# Shaping a nanobody against an antibiotic biosynthesis monooxygenase

The surface this nanobody covers combines a strand near the target's N-terminus, the loop that follows it, and a largely hydrophobic patch formed by residues near the C-terminus. The target is an antibiotic biosynthesis monooxygenase from a Deltaproteobacteria bacterium. Every complex described here is a computed model, and every binding outcome is a prediction drawn from such models.

Target sequence: MPATYRAWPPWCQHRRQDGPRGRPGEASMIVIAGSVAARPERREEAIRVARTMAAATRAEAGCVTYRFSADLDDPNTLLIFEEWESEEALARHFQSPHMAAFRQALPGLLAGVPALKRYGVASATAM

Starting nanobody: QVQLVESGGGLVQAGGSLRLSCTASGYSVSKARMAWYRQAPGKERELVAAIRIDGSTNYADSVKGRFTISRDNTKNTVSLQMDSLKPEDTAVYYCNAAVEVFGDGQALEFWGQGTQVTVSS

Predicted structure:
Amino acid sequence: MPATYRAWPPWCQHRRQDGPRGRPGEASMIVIAGSVAARPERREEAIRVARTMAAATRAEAGCVTYRFSADLDDPNTLLIFEEWESEEALARHFQSPHMAAFRQALPGLLAGVPALKRYGVASATAM
Amino acid sequence: QVQLVESGGGLVQAGGSLRLSCTASGYSVSKARMAWYRQAPGKERELVAAIRIDGSTNYADSVKGRFTISRDNTKNTVSLQMDSLKPEDTAVYYCNAAVEVFGDGQALEFWGQGTQVTVSS
Repeated sequence: MPATYRAWPPWCQHRRQDGPRGRPGEASMIVIAGSVAARPERREEAIRVARTMAAATRAEAGCVTYRFSADLDDPNTLLIFEEWESEEALARHFQSPHMAAFRQALPGLLAGVPALKRYGVASATAM
Repeated sequence: QVQLVESGGGLVQAGGSLRLSCTASGYSVSKARMAWYRQAPGKERELVAAIRIDGSTNYADSVKGRFTISRDNTKNTVSLQMDSLKPEDTAVYYCNAAVEVFGDGQALEFWGQGTQVTVSS
């Protein structure tokens, strides 16, 4: 039975949401960055799935950047970089149909569990 | 890669016992919610037992008191001790790992291939 990503029983049962981190109602920018290893034999499909997800996500209100990249030293490692205008935009993203489809497609393609971090952004200025 | 491999299934008479084992590789069972599901022919897959990261457990009403889930972080295994087996326990039993990855209240699930348990009357 291949791995699946599901809207399985609320993961929230095991982990409550912390209260607001930044100021309530503030549109603090959020960065999400991380990596995951794709199964080598499924790498091309993983890339197609990632491209489909990225295209849909970039069309969302409040999505500033949504990018997958391949690691130069290990082409089976995929990197993700996301910028979101606010917590609210990210919350809507998590409820989107393309996010649900992505969760279902992803597990069979991975060699490991994604390693992601969420960063609160104090400032961002173009160079 | 993440793999879950079940063992310990087989044929047993009603009232007997079996111990299922699930060995994980590519991920630590201590960092996932581990569970056993089962699926009988023509029926939906159903949760049998789960053990959360904090060690708390949950059981289907139909197996409570008869089945015990446990985790061995040293061997990276999850086990299901099944006592007082009944013919209605006959099913394919699947090991499951659920991992929260995106912080979105949803889980990334990994499944084993399943092991057959047959309880004869």

Numbering runs sequentially along each chain, with no antibody scheme. Replacements are always in the binder, and each step is compared with the current lead, initially the starting nanobody.

## The CDR2 edge and the CDR3 strand

The first step is R52S in CDR2, where the arginine only grazes target Q13. Predicted binding is about the same, so the replacement is set aside. Serine makes no lasting contact, suggesting that the arginine contributes little here.

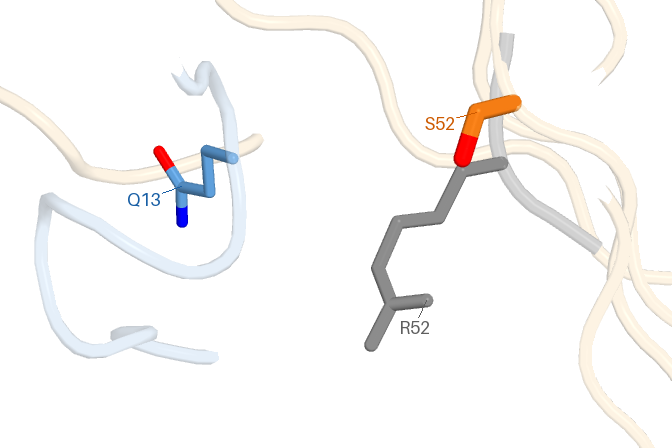
R52S is shown near target Q13, with the old side chain gray, the new one orange and target residues blue. Only one of the repeated predictions is pictured each time, with dashes for its possible hydrogen bonds; some don't hold up in repeat predictions, and the text doesn't count them.

G103Y/D104V/A107Y alters CDR3. Binder G103 brushes target R118, D104 rests on target F94 and forms a salt bridge with R103, and A107 pairs its backbone with target R6. The predicted effect is negative, and the current lead stays. The variant cannot be placed reliably on the target, so lost charge pairing and crowding beside the strand are only possible explanations.

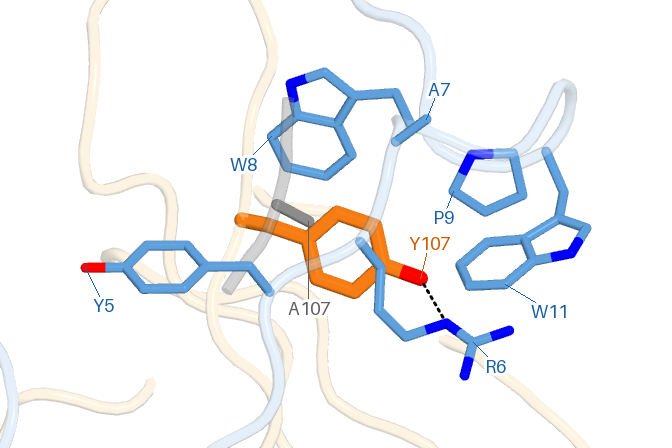
A107Y is shown beside target Y5, R6, A7 and W8.

D104Y/L108V replaces the same aspartate along with a leucine that lies against target Y5 and P107. Predicted affinity falls, and neither replacement is kept. The modeled arrangement is uncertain, though tyrosine cannot supply the salt bridge and valine has less reach than leucine.

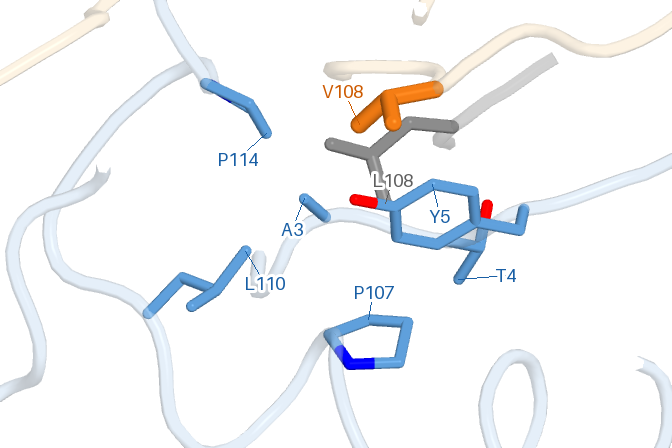
L108V is shown among target A3, Y5, P107 and P114.

## CDR1 and the tryptophan loop

R33G removes a CDR1 side chain that leans on target W8. Predicted binding hardly moves, leaving the current lead in place. Glycine only skims target W11 and C12, but binder A35 and L47 now touch W11, and binder Y37 hydrogen-bonds to it. These gains may offset the lost packing.

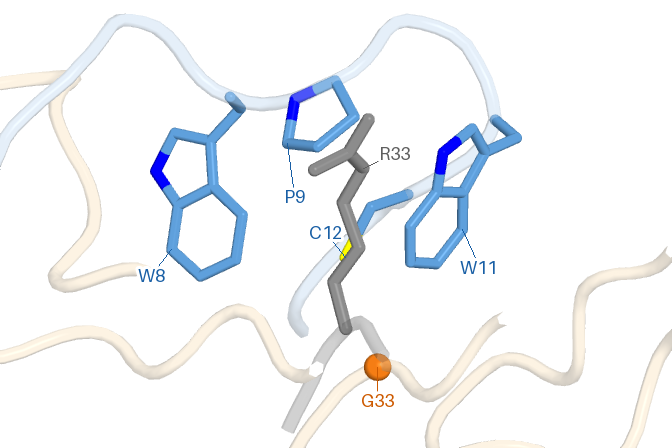
R33G is shown with target W8, P9, W11 and C12.

## CDR3 along the hydrophobic patch

D104T/F110V changes the partner of target R103 and a phenylalanine that covers target A3 and V113. The pair is predicted to diminish binding and is dropped, with no dependable structure to interpret. Every variant lacking binder D104 has fared worse, which hints that its charge matters, but each also carries other replacements.

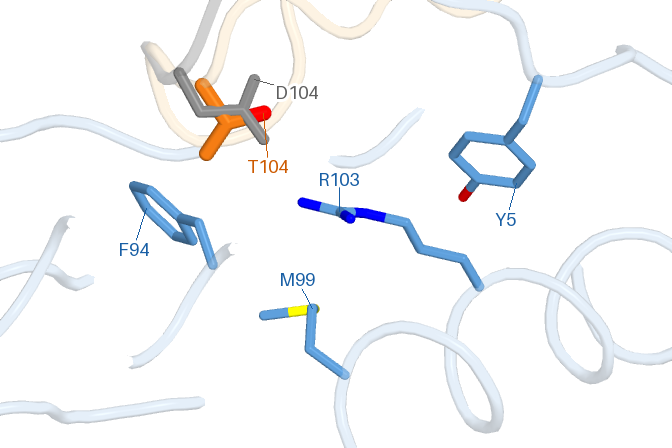
D104T is shown near target F94, M99 and R103.

L108A/F110L shrinks two side chains, the first touching target Y5 and P107, the second target A3 and V113. Predicted binding is weaker, so the current lead stands. The new contacts are again uncertain. Because binder D104 is intact, reduced hydrophobic coverage is a plausible cause.

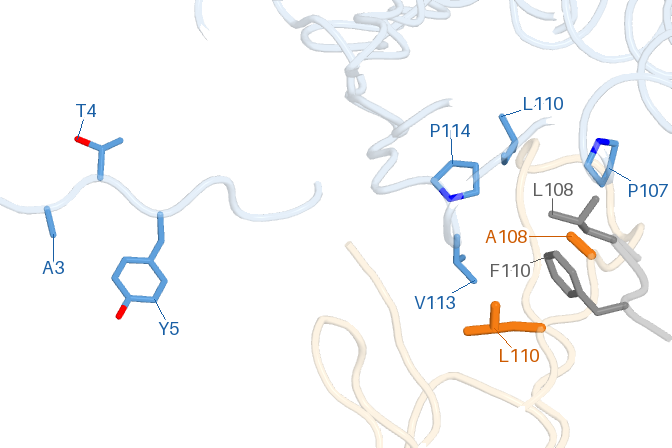
L108A/F110L is shown against target A3, Y5, P107 and V113.

V101T exchanges a methyl group for a hydroxyl on a residue nestled against target P114 and L116. Predicted affinity rises sharply, and this becomes the current lead. Threonine keeps the P114 contact and hydrogen-bonds to target Y5, while binder L47, A50 and N58 gain contact with target W11. Threonine probably suits the site because it offers a polar partner to the tyrosine while preserving valine's branched shape.

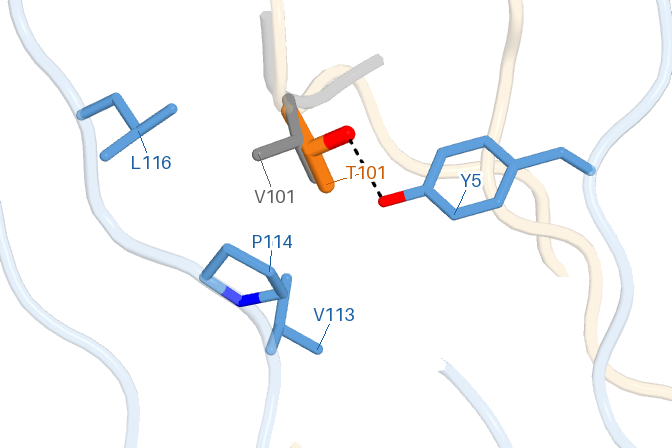
V101T is shown with target Y5, V113, P114 and L116.

## Around the target's W8 and W11

R33T/R52K replaces two arginines. In the current lead, binder R33 touches target W11 and C12, while binder R52 hydrogen-bonds to the W11 backbone and meets target H14. The predicted effect is positive, and both replacements carry forward. Binder T33 sits against target W11, K52 against target C12, and E100 gains contact with target W8. Less bulky side chains may let this loop settle better, although neither replacement can be credited separately.

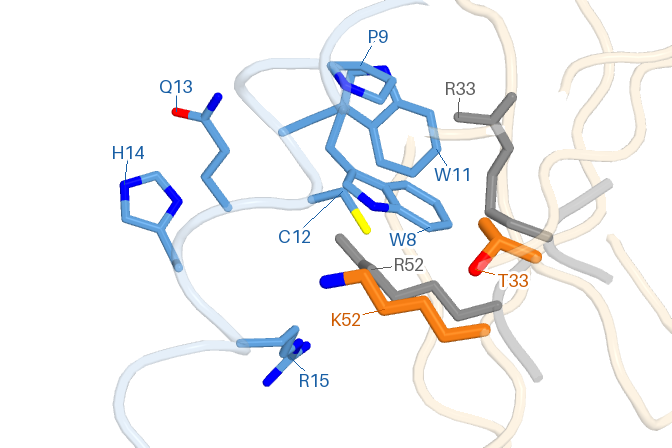
R33T/R52K is shown along target W8, W11, C12 and H14.

Next comes I53R/N58V/Q106F. Binder I53 has no persistent contact, N58 touches target W11, and Q106 lies against target R6 and R103 while hydrogen-bonding to the target A7 backbone. The combination is predicted to boost binding and becomes the current lead.

Binder R53 still has no stable partner, and V58 stays on target W11. Binder F106 contacts target R6, A7 and R103, and its backbone hydrogen-bonds to target W8. Better nonpolar packing at 58 or 106 could explain the gain, but this step does not separate the three replacements.

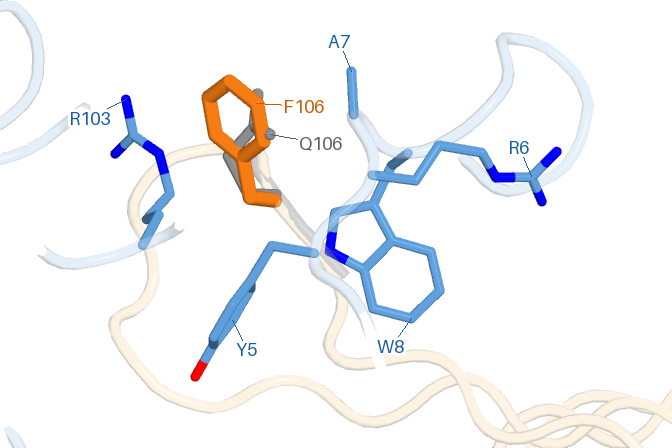
Q106F is shown among target R6, A7, W8 and R103.

## The paired strand and the CDR3 tip

E109L replaces a glutamate that pairs its backbone with target T4 and both touches and forms a salt bridge with target R6. Predicted affinity is essentially unchanged, and glutamate stays. Leucine preserves the backbone bond and the R6 packing, so this salt bridge appears dispensable.

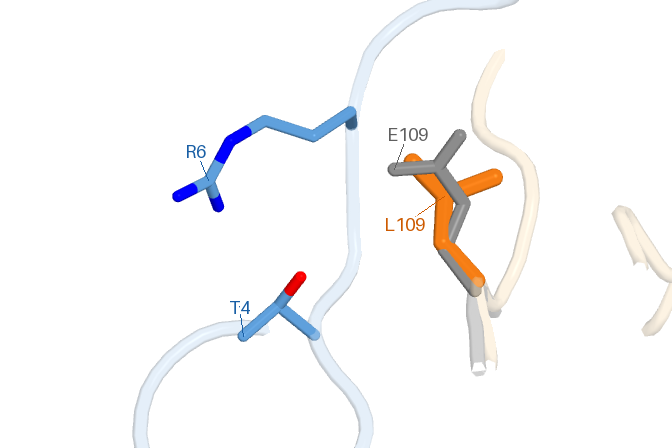
E109L is shown beside target T4 and R6.

T33Y/F102Y/G103D spans two regions. Binder T33 touches target W11 and C12, and G103 grazes target F94. Binder F102 sits in a cluster of target Y5, M99, L106, L116 and the target's own F102. Predicted binding is weaker, and the set is discarded.

New contacts are nevertheless plentiful. Binder Y33 reaches target W8, and D103 forms salt bridges with target R16, R21 and R118. Binder Y102 hydrogen-bonds to target E82 and shifts toward target I32, H93 and F94, leaving Y5, F102 and L106. Binder E100 also trades its hydrogen bond with target W8 for one with H14. Disrupted hydrophobic packing and the cost of stripping water from polar groups may outweigh the gains, though no single replacement can be blamed.

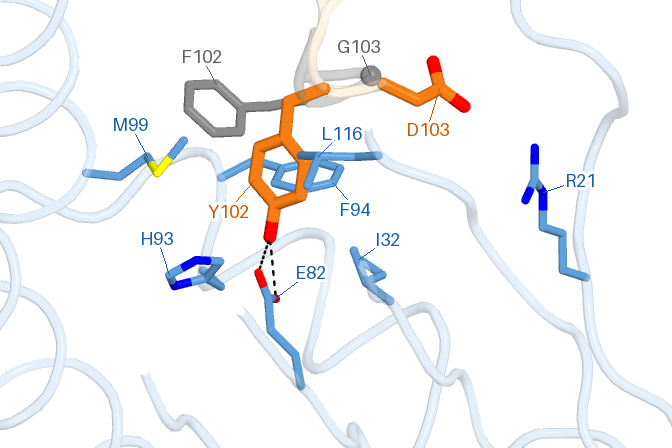
F102Y/G103D is shown with target R21, E82, F94, M99 and L116.

F106L removes the ring lying against target R6, A7 and R103. Predicted affinity falls, so phenylalanine remains. Leucine keeps the same partners and binder L108 gains target T4, but binder G105 loses its backbone bond to target W8 and E109 loses its packing against target R6. The ring may help hold the neighboring CDR3 residues in position.

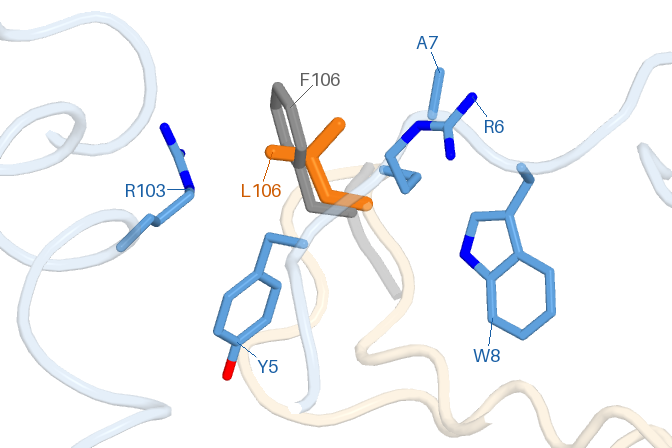
F106L is shown among target R6, A7, W8 and R103.

T101V restores valine where threonine hydrogen-bonds to target Y5 and touches P114. The predicted effect is strongly negative, and threonine is retained. Valine contacts both target residues but cannot form the hydrogen bond. Together with the earlier V101T step, this points to the hydroxyl as the important feature.

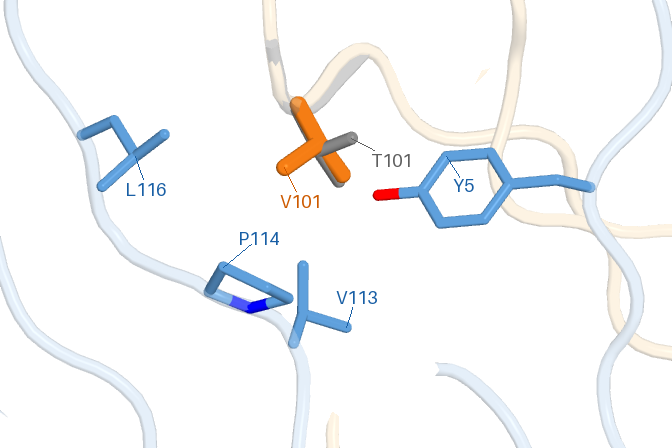
T101V is shown with target Y5, V113, P114 and L116.

E109D shortens the acidic residue that engages target T4 and R6. Predicted binding holds level, and the current lead is unchanged. Aspartate keeps those interactions, and binder N96 gains a hydrogen bond to target R6. Since leucine also serves here, backbone pairing probably matters more than side-chain identity.

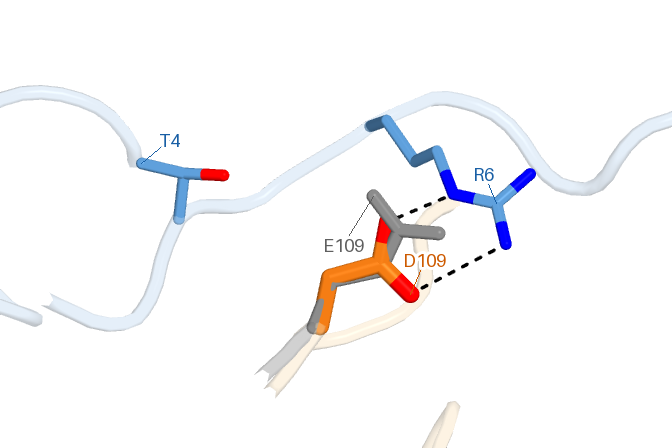
E109D is shown beside target T4 and R6.

## CDR2 beside the target loop

K52F replaces a lysine that hydrogen-bonds to the target W11 backbone and touches C12. The predicted effect is neutral, so lysine stays. Phenylalanine lies against target W11, C12 and R15, while binder T33 loses contact with C12. Added packing may compensate for the missing hydrogen bond.

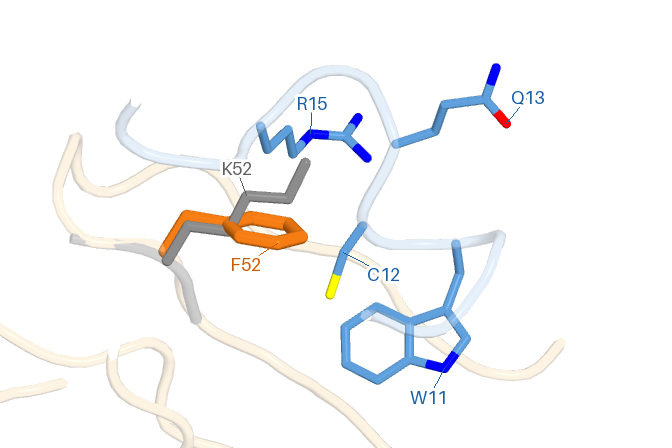
K52F is shown near target W11, C12, Q13 and R15.

## What this surface favors

The best design carries R33T/R52K/I53R/N58V/V101T/Q106F. Its interface is modeled with confidence, and its predicted binding is much stronger than that of the starting nanobody.

Final sequence: QVQLVESGGGLVQAGGSLRLSCTASGYSVSKATMAWYRQAPGKERELVAAIKRDGSTVYADSVKGRFTISRDNTKNTVSLQMDSLKPEDTAVYYCNAAVETFGDGFALEFWGQGTQVTVSS

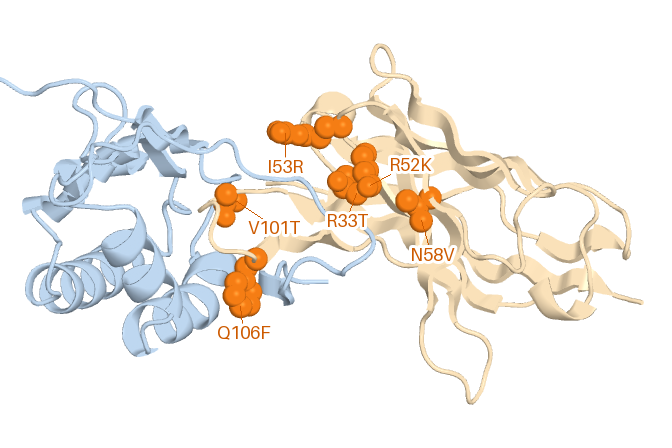
The whole final complex shows the target in pale blue and the binder in pale orange, with side chains that differ from the start as orange spheres.

The predictions favor a CDR3 that pairs its backbone with target T4, R6 and W8 while covering the adjacent hydrophobic patch. The clearest preference is threonine at binder 101, with its hydroxyl bonded to target Y5. Phenylalanine is also preferred to leucine at binder 106. Keeping hydrophobic F102, L108 and F110 and acidic D104 in the binder looks favorable, although that evidence comes from combined replacements.

Around target W11, the predictions favor binder T33, K52 and V58 in the combinations tested, alongside L47 and A50. Binder positions 52 and 109 tolerate varied chemistry. The models argue against removing the hydroxyl at 101, shrinking the large CDR3 hydrophobic residues, or giving up established packing for additional polar contacts.